# Fitting an antibody Fv to the helical surface of YwnA

The site on YwnA, an HTH-type transcriptional regulator, mixes charged side chains and glutamines with aliphatic patches across helices and neighbouring loops. A binder has to cover the nonpolar surface while offering partners to the polar groups it shields from water. All structures and binding outcomes here are computed predictions, not measurements.

Target sequence: MRTDSKLSRMLHVLLHMARNNKTYTSDEIAQMLSTNPVVIRRTMAGLKKAGFIHSEKGPKGGWSLVEDLSKITLFDIYNAVGEPTIFAMGNERVNPDCAVERVVNAALDDAMNQAQTILLTQLKATTLADLALGFDQICTQESFK

Starting Fv: VH: QVQLQESGPGLVKPSETLSLTCTVSGFDVDHSSLHWVRQAPGKGLEWLGVIIAGELTFYNTPFTSRLTISVDTSKNQFSLKLSSVTAADTAVYYCARTYIFGAFHWGQGTLVTVSS VL: EIVLTQSPDFQSVTPKEKVTITCRASQSVSSYLHWYQQKPDQSPKLLIKHASILESGIPSRFSGSGSGTDFTLTINSLEAEDAATYYCQQSSSLPYTFGQGTKLEIK

In silico complex, binder last:
Amino acid sequence: MRTDSKLSRMLHVLLHMARNNKTYTSDEIAQMLSTNPVVIRRTMAGLKKAGFIHSEKGPKGGWSLVEDLSKITLFDIYNAVGEPTIFAMGNERVNPDCAVERVVNAALDDAMNQAQTILLTQLKATTLADLALGFDQICTQESFK
Amino acid sequence: QVQLQESGPGLVKPSETLSLTCTVSGFDVDHSSLHWVRQAPGKGLEWLGVIIAGELTFYNTPFTSRLTISVDTSKNQFSLKLSSVTAADTAVYYCARTYIFGAFHWGQGTLVTVSS
Amino acid sequence: EIVLTQSPDFQSVTPKEKVTITCRASQSVSSYLHWYQQKPDQSPKLLIKHASILESGIPSRFSGSGSGTDFTLTINSLEAEDAATYYCQQSSSLPYTFGQGTKLEIK
Repeated sequence: MRTDSKLSRMLHVLLHMARNNKTYTSDEIAQMLSTNPVVIRRTMAGLKKAGFIHSEKGPKGGWSLVEDLSKITLFDIYNAVGEPTIFAMGNERVNPDCAVERVVNAALDDAMNQAQTILLTQLKATTLADLALGFDQICTQESFK
Repeated sequence: QVQLQESGPGLVKPSETLSLTCTVSGFDVDHSSLHWVRQAPGKGLEWLGVIIAGELTFYNTPFTSRLTISVDTSKNQFSLKLSSVTAADTAVYYCARTYIFGAFHWGQGTLVTVSS
Repeated sequence: EIVLTQSPDFQSVTPKEKVTITCRASQSVSSYLHWYQQKPDQSPKLLIKHASILESGIPSRFSGSGSGTDFTLTINSLEAEDAATYYCQQSSSLPYTFGQGTKLEIK
């Protein structure tokens, strides 16, 4: 099982944008994530289309967050980055040789779908504001110590 | 600013249904994990259940047959109903919210007495 | 379910002393362990979340440590206003559970 790095990387970027409350260029974000600016522009365009960030044009252009982070859930970000697969537990396509194998595969698929539904529902219960507050509290404590 | 406030009757007769409402502000009830916790007089804290994103409920085992937690998104409220109450259900009832780590941010609490 | 056992149940402490309260879990809760202060007729107040993160507005004399099964709440240089009952709570698995409480008096 692997967490989709696309979701995690995007959340990392959004939390830095929230903490610093400033516009970031695609080049700056690409450096933060060790990737290229073309990938960043594509992903940020998706988030803009979903209504979670603004873009500015011109020499100081870039990306910035919308104002009310309490309305943006982790599920919203999950959808905006293309609904990446969360679980990679294997219903590989196989030509089943017997009825027992088909019944077992159906039961495993059902269990996986139910688990994924629970996980996605929990993503709806966490907002970007919640994450930003937690991140800021940790950074503030380390600055004082 | 996150705030939670319990409301409901302070006295409930045995065998009836205890019904409480929590009014919240600073967050949406369908974008939160929202809990009920109670404390009998002079006793410790007892977790009753949670509703997650207004969709998924989990109840503590002793309460699975008597407890209902639900949301009203139009009023930004969530509620508790506990049926067939007895004197053992006398407690201060708290609504609470969790988010990142599962720590509680608590309402004020409301005392409910079950008495004839 | 995960049982949390606090020690001590009760402690009478002189102001300015260091106070240590422990919480032991019956199985690992990782760092999903939180500490609350409750004064008479008040709701619990979050002090420490995720084993060691101090909640905003809580005095720096409070600190938390531990992971897995053994956790500690520490109050450096106790003040009179710290007289209260203290609870630990785990959020590693449902049902969420609380310790039995530690009552702290100043004397």

H: and L: mark the binder's heavy and light chains, and unprefixed residues belong to the target. Numbering is sequential along each chain, not by an antibody scheme.

In the starting design, the first running best, H:Asp28, H:Glu55 and H:Arg97 form salt bridges with Lys71, Lys124 and Asp130, respectively. H:Ile100 rests against Asp130 and Leu131, while the light chain hydrogen-bonds to Gln137 and Gln141.

## Mutant 1: H:D30M

The computed call on H:D30M is neutral. In CDR-H1, H:Asp30 only grazes Lys124, and methionine does the same. The nearby salt bridge from H:Asp28 to Lys71 disappears without evident cost. The starting design stays.

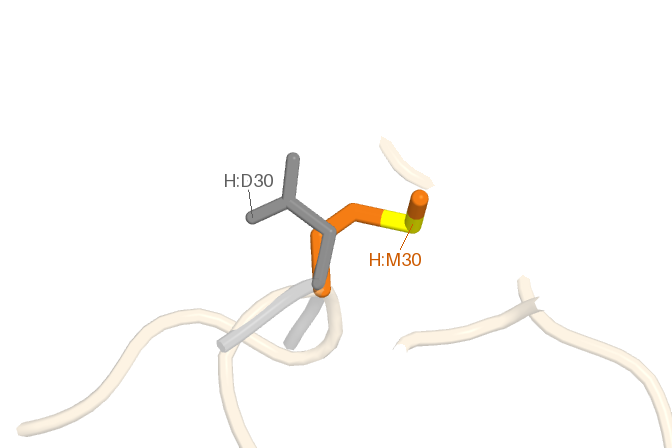
H:D30M, with the old side chain gray and the new one orange; target residues, blue in these close-ups, are too distant to appear here. The close-ups each come from a single predicted structure, whose polar contacts are dashed; the text counts only contacts that most of the models share.

## Mutant 2: H:I100A and L:S52A

With H:I100A and L:S52A, binding is expected to fall far below the running best. H:Ile100 in CDR-H3 lies against Asp130 and Leu131, whereas L:Ser52 in CDR-L2 merely brushes Gln141. The mutant cannot be placed reliably on the target and is dropped. Lost isoleucine packing is the likelier cause, although neither mutation is tested alone.

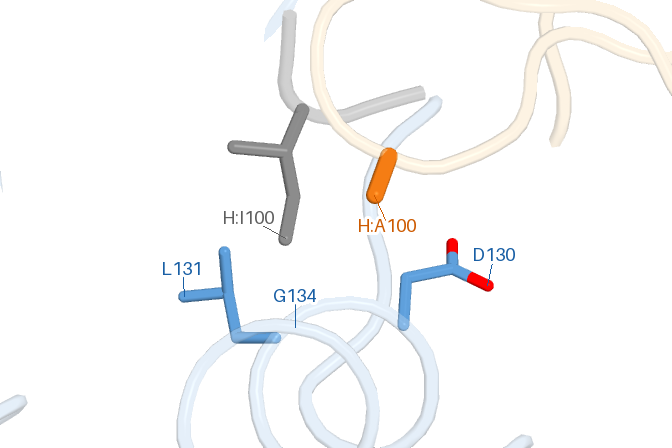
H:I100A beside target Asp130, Leu131 and Gly134.

## Mutant 3: H:D28W and H:E55H

The H:D28W, H:E55H mutant is predicted to be a much weaker binder than the running best. The original carboxylates, in CDR-H1 and CDR-H2, pair with Lys71 and Lys124. Neither replacement offers a negative charge, which may explain why no dependable binding mode emerges. Both acids stay.

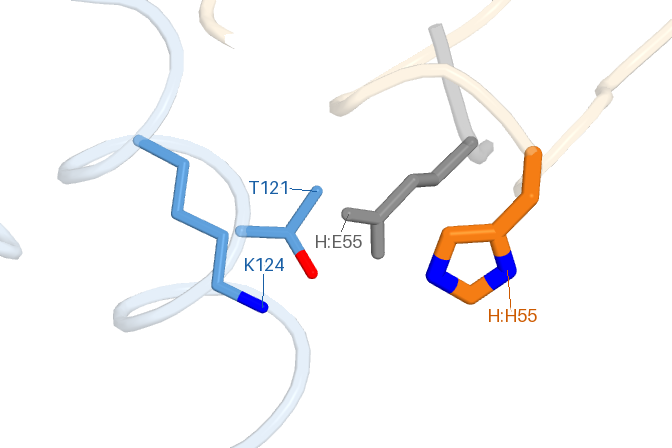
H:E55H beside target Thr121 and Lys124.

## Mutant 4: L:S52P

For L:S52P, the predicted effect on binding is neutral. Serine and proline both just skim Gln141, suggesting that this part of CDR-L2 tolerates a constrained backbone without profiting from it. The mutation is not kept.

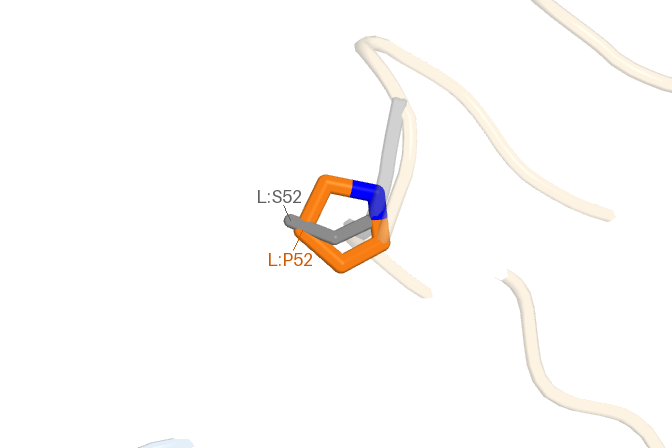
L:S52P, with no target residue near enough to draw.

## Mutant 5: L:K49L

With L:K49L, binding is expected to stay level with the running best. The framework lysine hydrogen-bonds to Gln137, while leucine makes no lasting contact, and the bond from L:Ser56 to Gln137 also goes. These bonds may contribute little because water can replace them. The running best is unchanged.

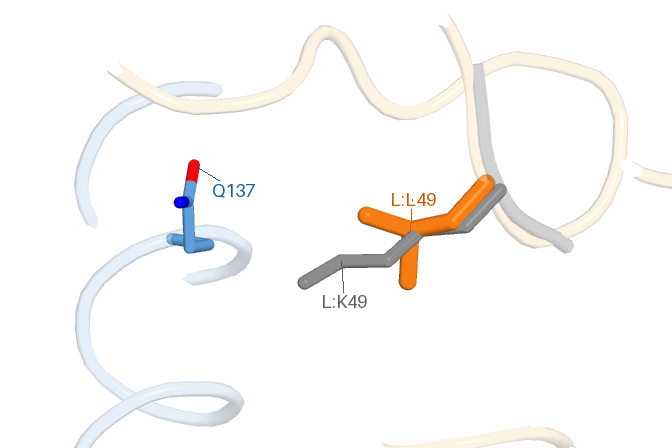
L:K49L beside target Gln137.

## Mutant 6: H:H31K

The H:H31K mutant is modelled as a stronger binder than the running best. In CDR-H1, histidine sits against the target loop residue Thr73; lysine keeps that contact and also reaches Lys71. Since the lysines carry like charges, the gain plausibly comes from packing by the long, flexible methylene chain. H:H31K is carried forward.

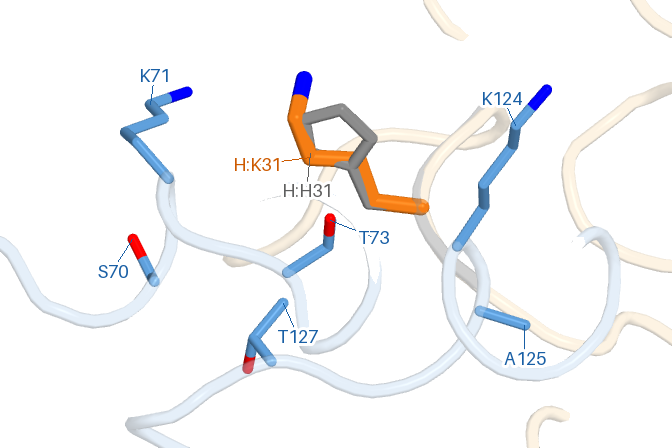
H:H31K among target Ser70, Lys71, Thr73, Lys124, Ala125 and Thr127.

## Mutant 7: H:D28N and H:F101Y

The computed call on H:D28N with H:F101Y is strongly unfavorable. Asparagine removes the charge that pairs with Lys71, and tyrosine adds a hydroxyl to a CDR-H3 ring that grazes nonpolar Ile138. Either could hurt, and the modelled complex is too uncertain to separate them. Neither is kept.

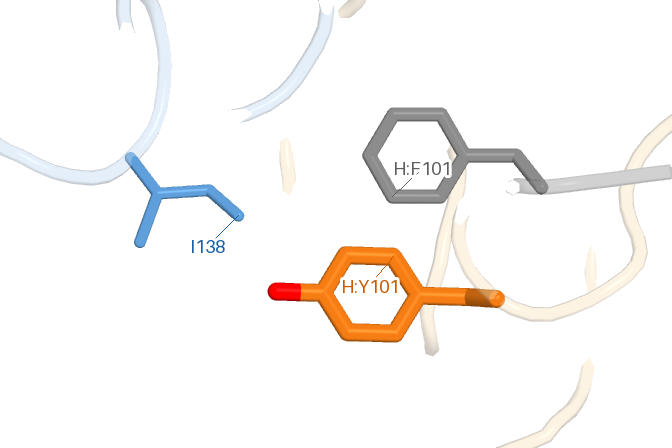
H:F101Y beside target Ile138.

## Mutant 8: L:S52P on the H:H31K background

With L:S52P in this new setting, binding is expected to match the running best. L:Ser52 now makes a backbone hydrogen bond to Gln141, whereas proline has no persistent target contact. That bond appears dispensable, and the running best stays as it is.

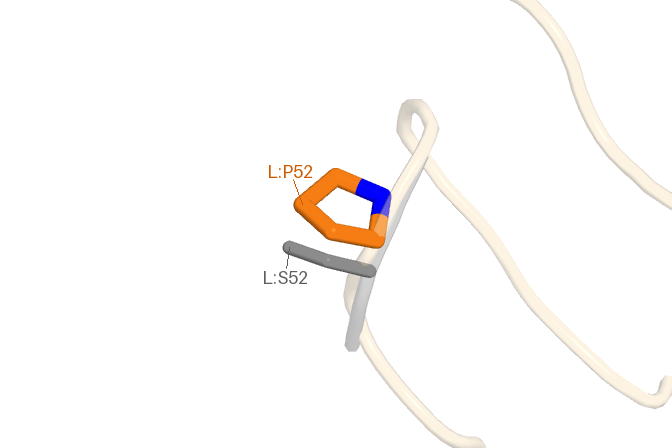
L:S52P, with no target residue within drawing range.

## Mutant 9: H:D28Q and H:E55R

The H:D28Q, H:E55R mutant is predicted to bind far more weakly than the running best. Glutamine neutralizes the partner of Lys71, and arginine reverses the charge facing Lys124. No trustworthy placement results, consistent with lost salt bridges and added repulsion, though the individual costs are unknown. The pair is discarded.

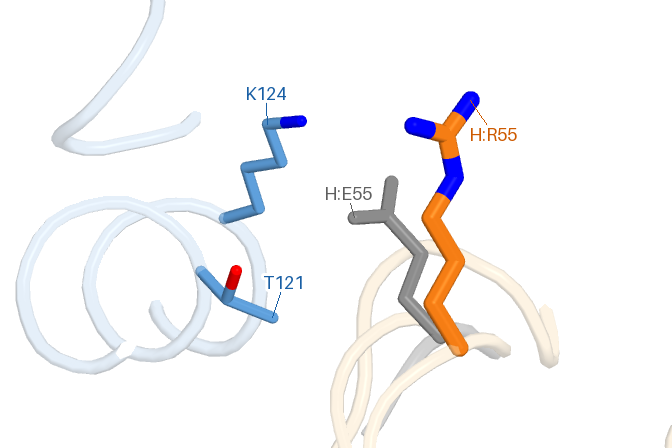
H:E55R, laid onto the earlier design's pose, beside target Thr121 and Lys124.

## Mutant 10: H:L56G and H:F101M

For H:L56G with H:F101M, the prediction is strongly unfavorable. H:Leu56 in CDR-H2 leans on Ile118, and H:Phe101 lightly touches Ile138. Glycine removes a hydrophobic side chain and may loosen the loop, while methionine trades a rigid ring for a flexible chain. The mutant has no well-defined complex and is set aside.

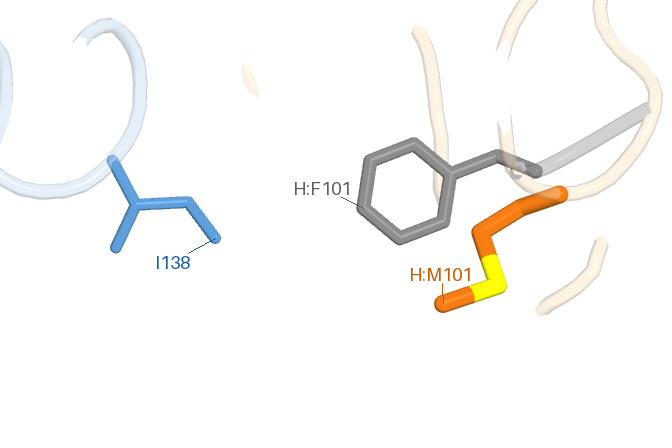
H:F101M, superposed on the earlier design's pose, beside target Ile138.

## Mutant 11: H:Y99D and L:S52P

With H:Y99D and L:S52P, binding is expected to increase over the running best. H:Tyr99 in CDR-H3 lies against Asp130, but the new aspartate has no stable target contact. Proline reduces the backbone hydrogen bond with Gln141 to a glancing touch. Elsewhere, H:Ile100 and H:Phe101 settle onto Gly134 and H:Asp28 gains packing with Lys71, while L:Leu54 and L:Ser56 lose their bonds to Gln141 and Gln137.

L:S52P alone is neutral on this background, which points to H:Y99D, by itself or together with the proline. Removing the tyrosine may let CDR-H3 approach the helix where glycine leaves room. Both mutations are carried forward.

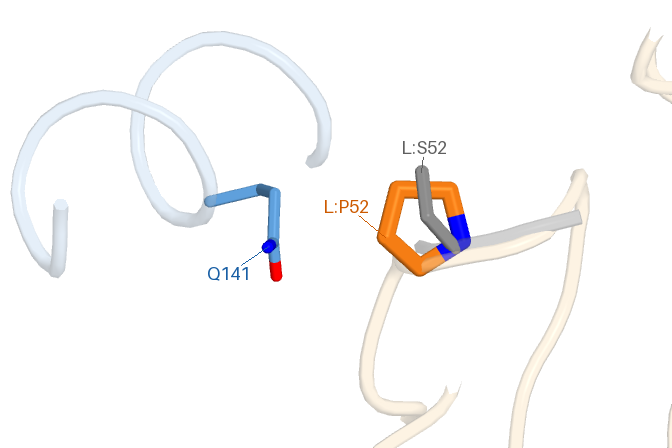
L:S52P beside target Gln141.

## Mutant 12: H:D30W

The H:D30W mutant is predicted to be a far weaker binder than the running best. H:Asp30 only brushes Lys124, yet tryptophan leaves the binding mode unresolved, so the contacts do not explain the loss. Methionine is tolerated in the starting design, suggesting trouble with the bulky indole more than with the missing charge. Aspartate stays.

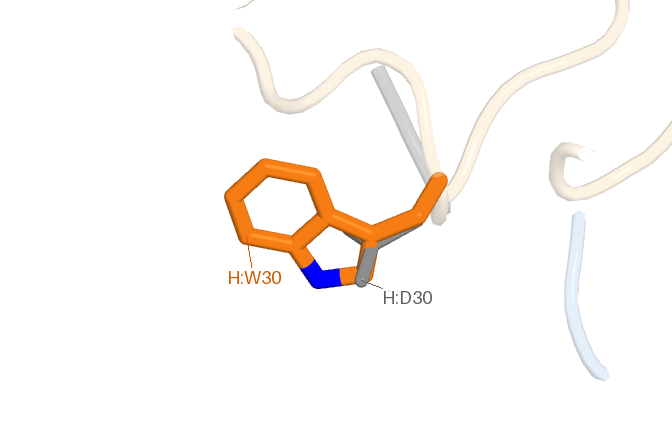
H:D30W, with no target residue close enough to show.

## Mutant 13: H:S32M and L:P52L

The computed call on H:S32M with L:P52L is strongly unfavorable. H:Ser32 in CDR-H1 skims Lys124 and Ala125, and L:Pro52 skims Gln141. Larger side chains might crowd these loops, but there is no reliable mutant complex to check this against. Both mutations are dropped.

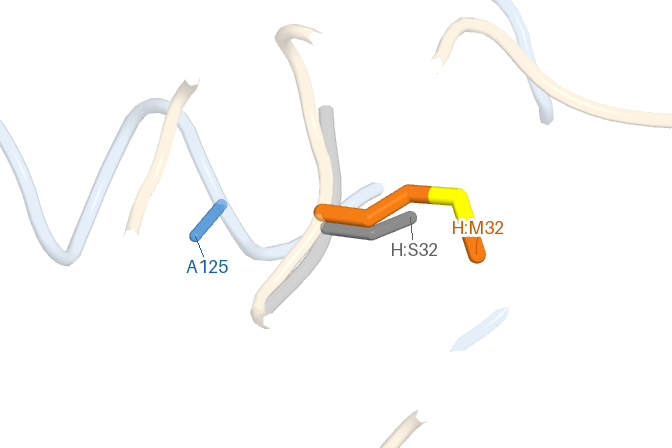
H:S32M, laid onto the earlier design's pose, beside target Ala125.

## Mutant 14: H:S33L and H:E55Y

With H:S33L and H:E55Y, binding is expected to drop sharply from the running best. H:Ser33 in CDR-H1 makes marginal contact with Gln122 and Ala125, and H:Glu55 pairs with Lys124. The mutant finds no convincing placement and is not kept. Leucine's side chain cannot hydrogen-bond and tyrosine cannot replace the salt bridge, so either may be responsible.

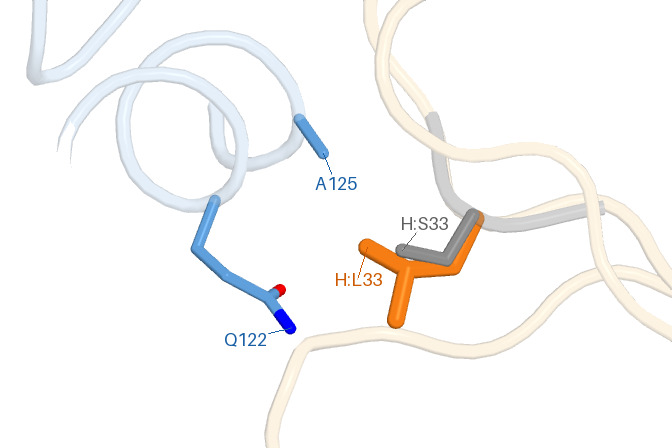
H:S33L, superposed on the earlier design's pose, beside target Gln122 and Ala125.

## Mutant 15: H:L56S and H:F101S

The H:L56S, H:F101S mutant is modelled as a much weaker binder than the running best. H:Leu56 covers Ile118, and H:Phe101 now covers Gly134 and Ile138. With serines there, the binder's position becomes uncertain, probably because small polar groups cannot supply that nonpolar packing. The loss cannot be assigned to one site, and both original residues stay.

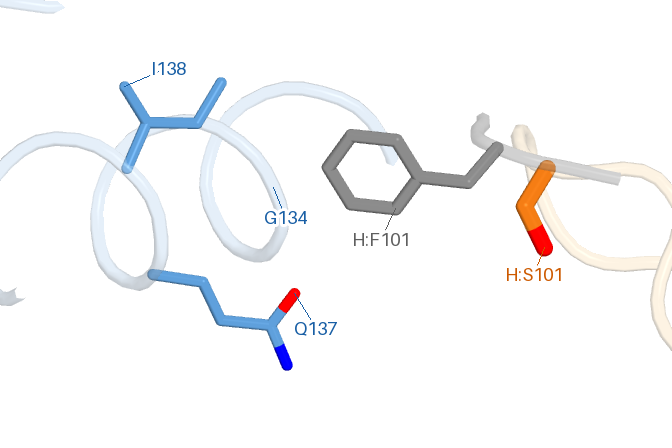
H:F101S beside target Gly134, Gln137 and Ile138.

## Mutant 16: H:S33R and H:A103S

For H:S33R with H:A103S, the computed call is favorable. Where H:Ser33 scarcely reaches the target, arginine hydrogen-bonds to the backbone of Gln122 and Ala125 and the side chains of Gln122 and Thr126, and lies along Ala125. H:Ile52 loses its contact with Thr121. Neither H:Ala103 nor H:Ser103, in CDR-H3, steadily touches the target.

A guanidinium group suits the acceptors exposed where a helix runs into a loop, so arginine is the likely contributor, although it is not tested alone. Both mutations are kept.

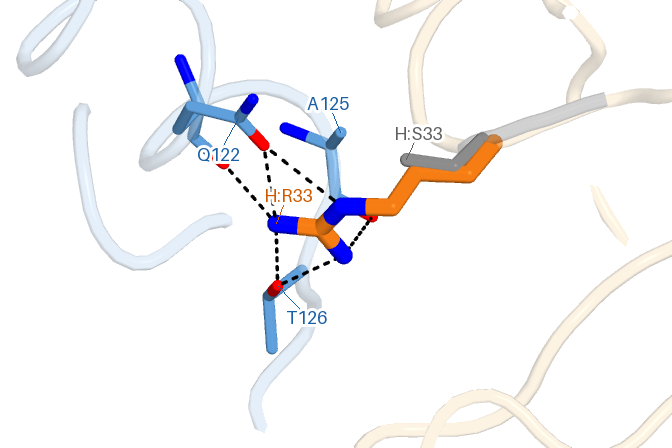
H:S33R beside target Gln122, Ala125 and Thr126.

## The final design

Mutant 16 is the overall best, carrying H:H31K, H:S33R, H:Y99D, H:A103S and L:S52P. It is predicted to bind far better than the start, with a confidently modelled interface.

Final Fv: VH: QVQLQESGPGLVKPSETLSLTCTVSGFDVDKSRLHWVRQAPGKGLEWLGVIIAGELTFYNTPFTSRLTISVDTSKNQFSLKLSSVTAADTAVYYCARTDIFGSFHWGQGTLVTVSS VL: EIVLTQSPDFQSVTPKEKVTITCRASQSVSSYLHWYQQKPDQSPKLLIKHAPILESGIPSRFSGSGSGTDFTLTINSLEAEDAATYYCQQSSSLPYTFGQGTKLEIK

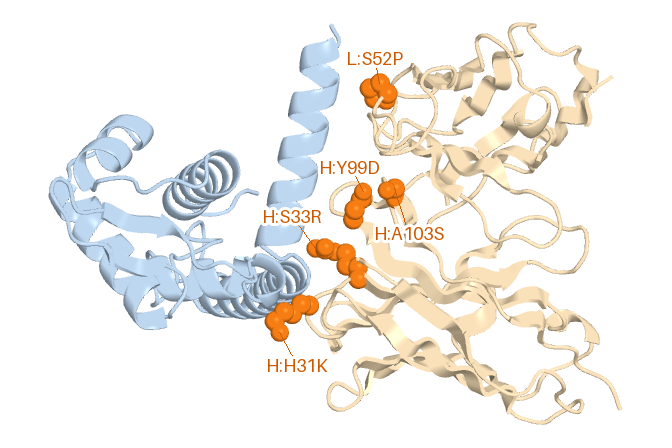
The final complex, with the target pale blue, the binder pale orange and side chains that differ from the start as orange spheres.

## What YwnA wants from a binder

The predictions favor an interface carried by the heavy chain. Acids at H:28 and H:55 meet Lys71 and Lys124, and H:Arg97 meets Asp130. A long hydrogen-bond donor, H:Arg33, serves the helix end around Gln122 and Thr126, while H:Lys31 lies along Lys71, Thr73 and Thr127.

They also favor hydrophobic packing by H:Ile100 and H:Phe101 over Leu131, Gly134 and Ile138, with aspartate in place of tyrosine at H:99. H:Ile52 and H:Ala53 add packing around Gln122, Lys124 and Ala125. The case for H:Leu56 is weaker, since it is never changed alone and its Ile138 contact is not among those of the final model. Light-chain hydrogen bonds to Gln137 and Gln141 appear expendable.

The predictions argue against tryptophan at H:30 and, on the evidence of paired mutations only, against removing both lysine-facing acids, shrinking the CDR-H3 hydrophobes at H:100 and H:101, or placing larger nonpolar side chains at H:32 and H:33.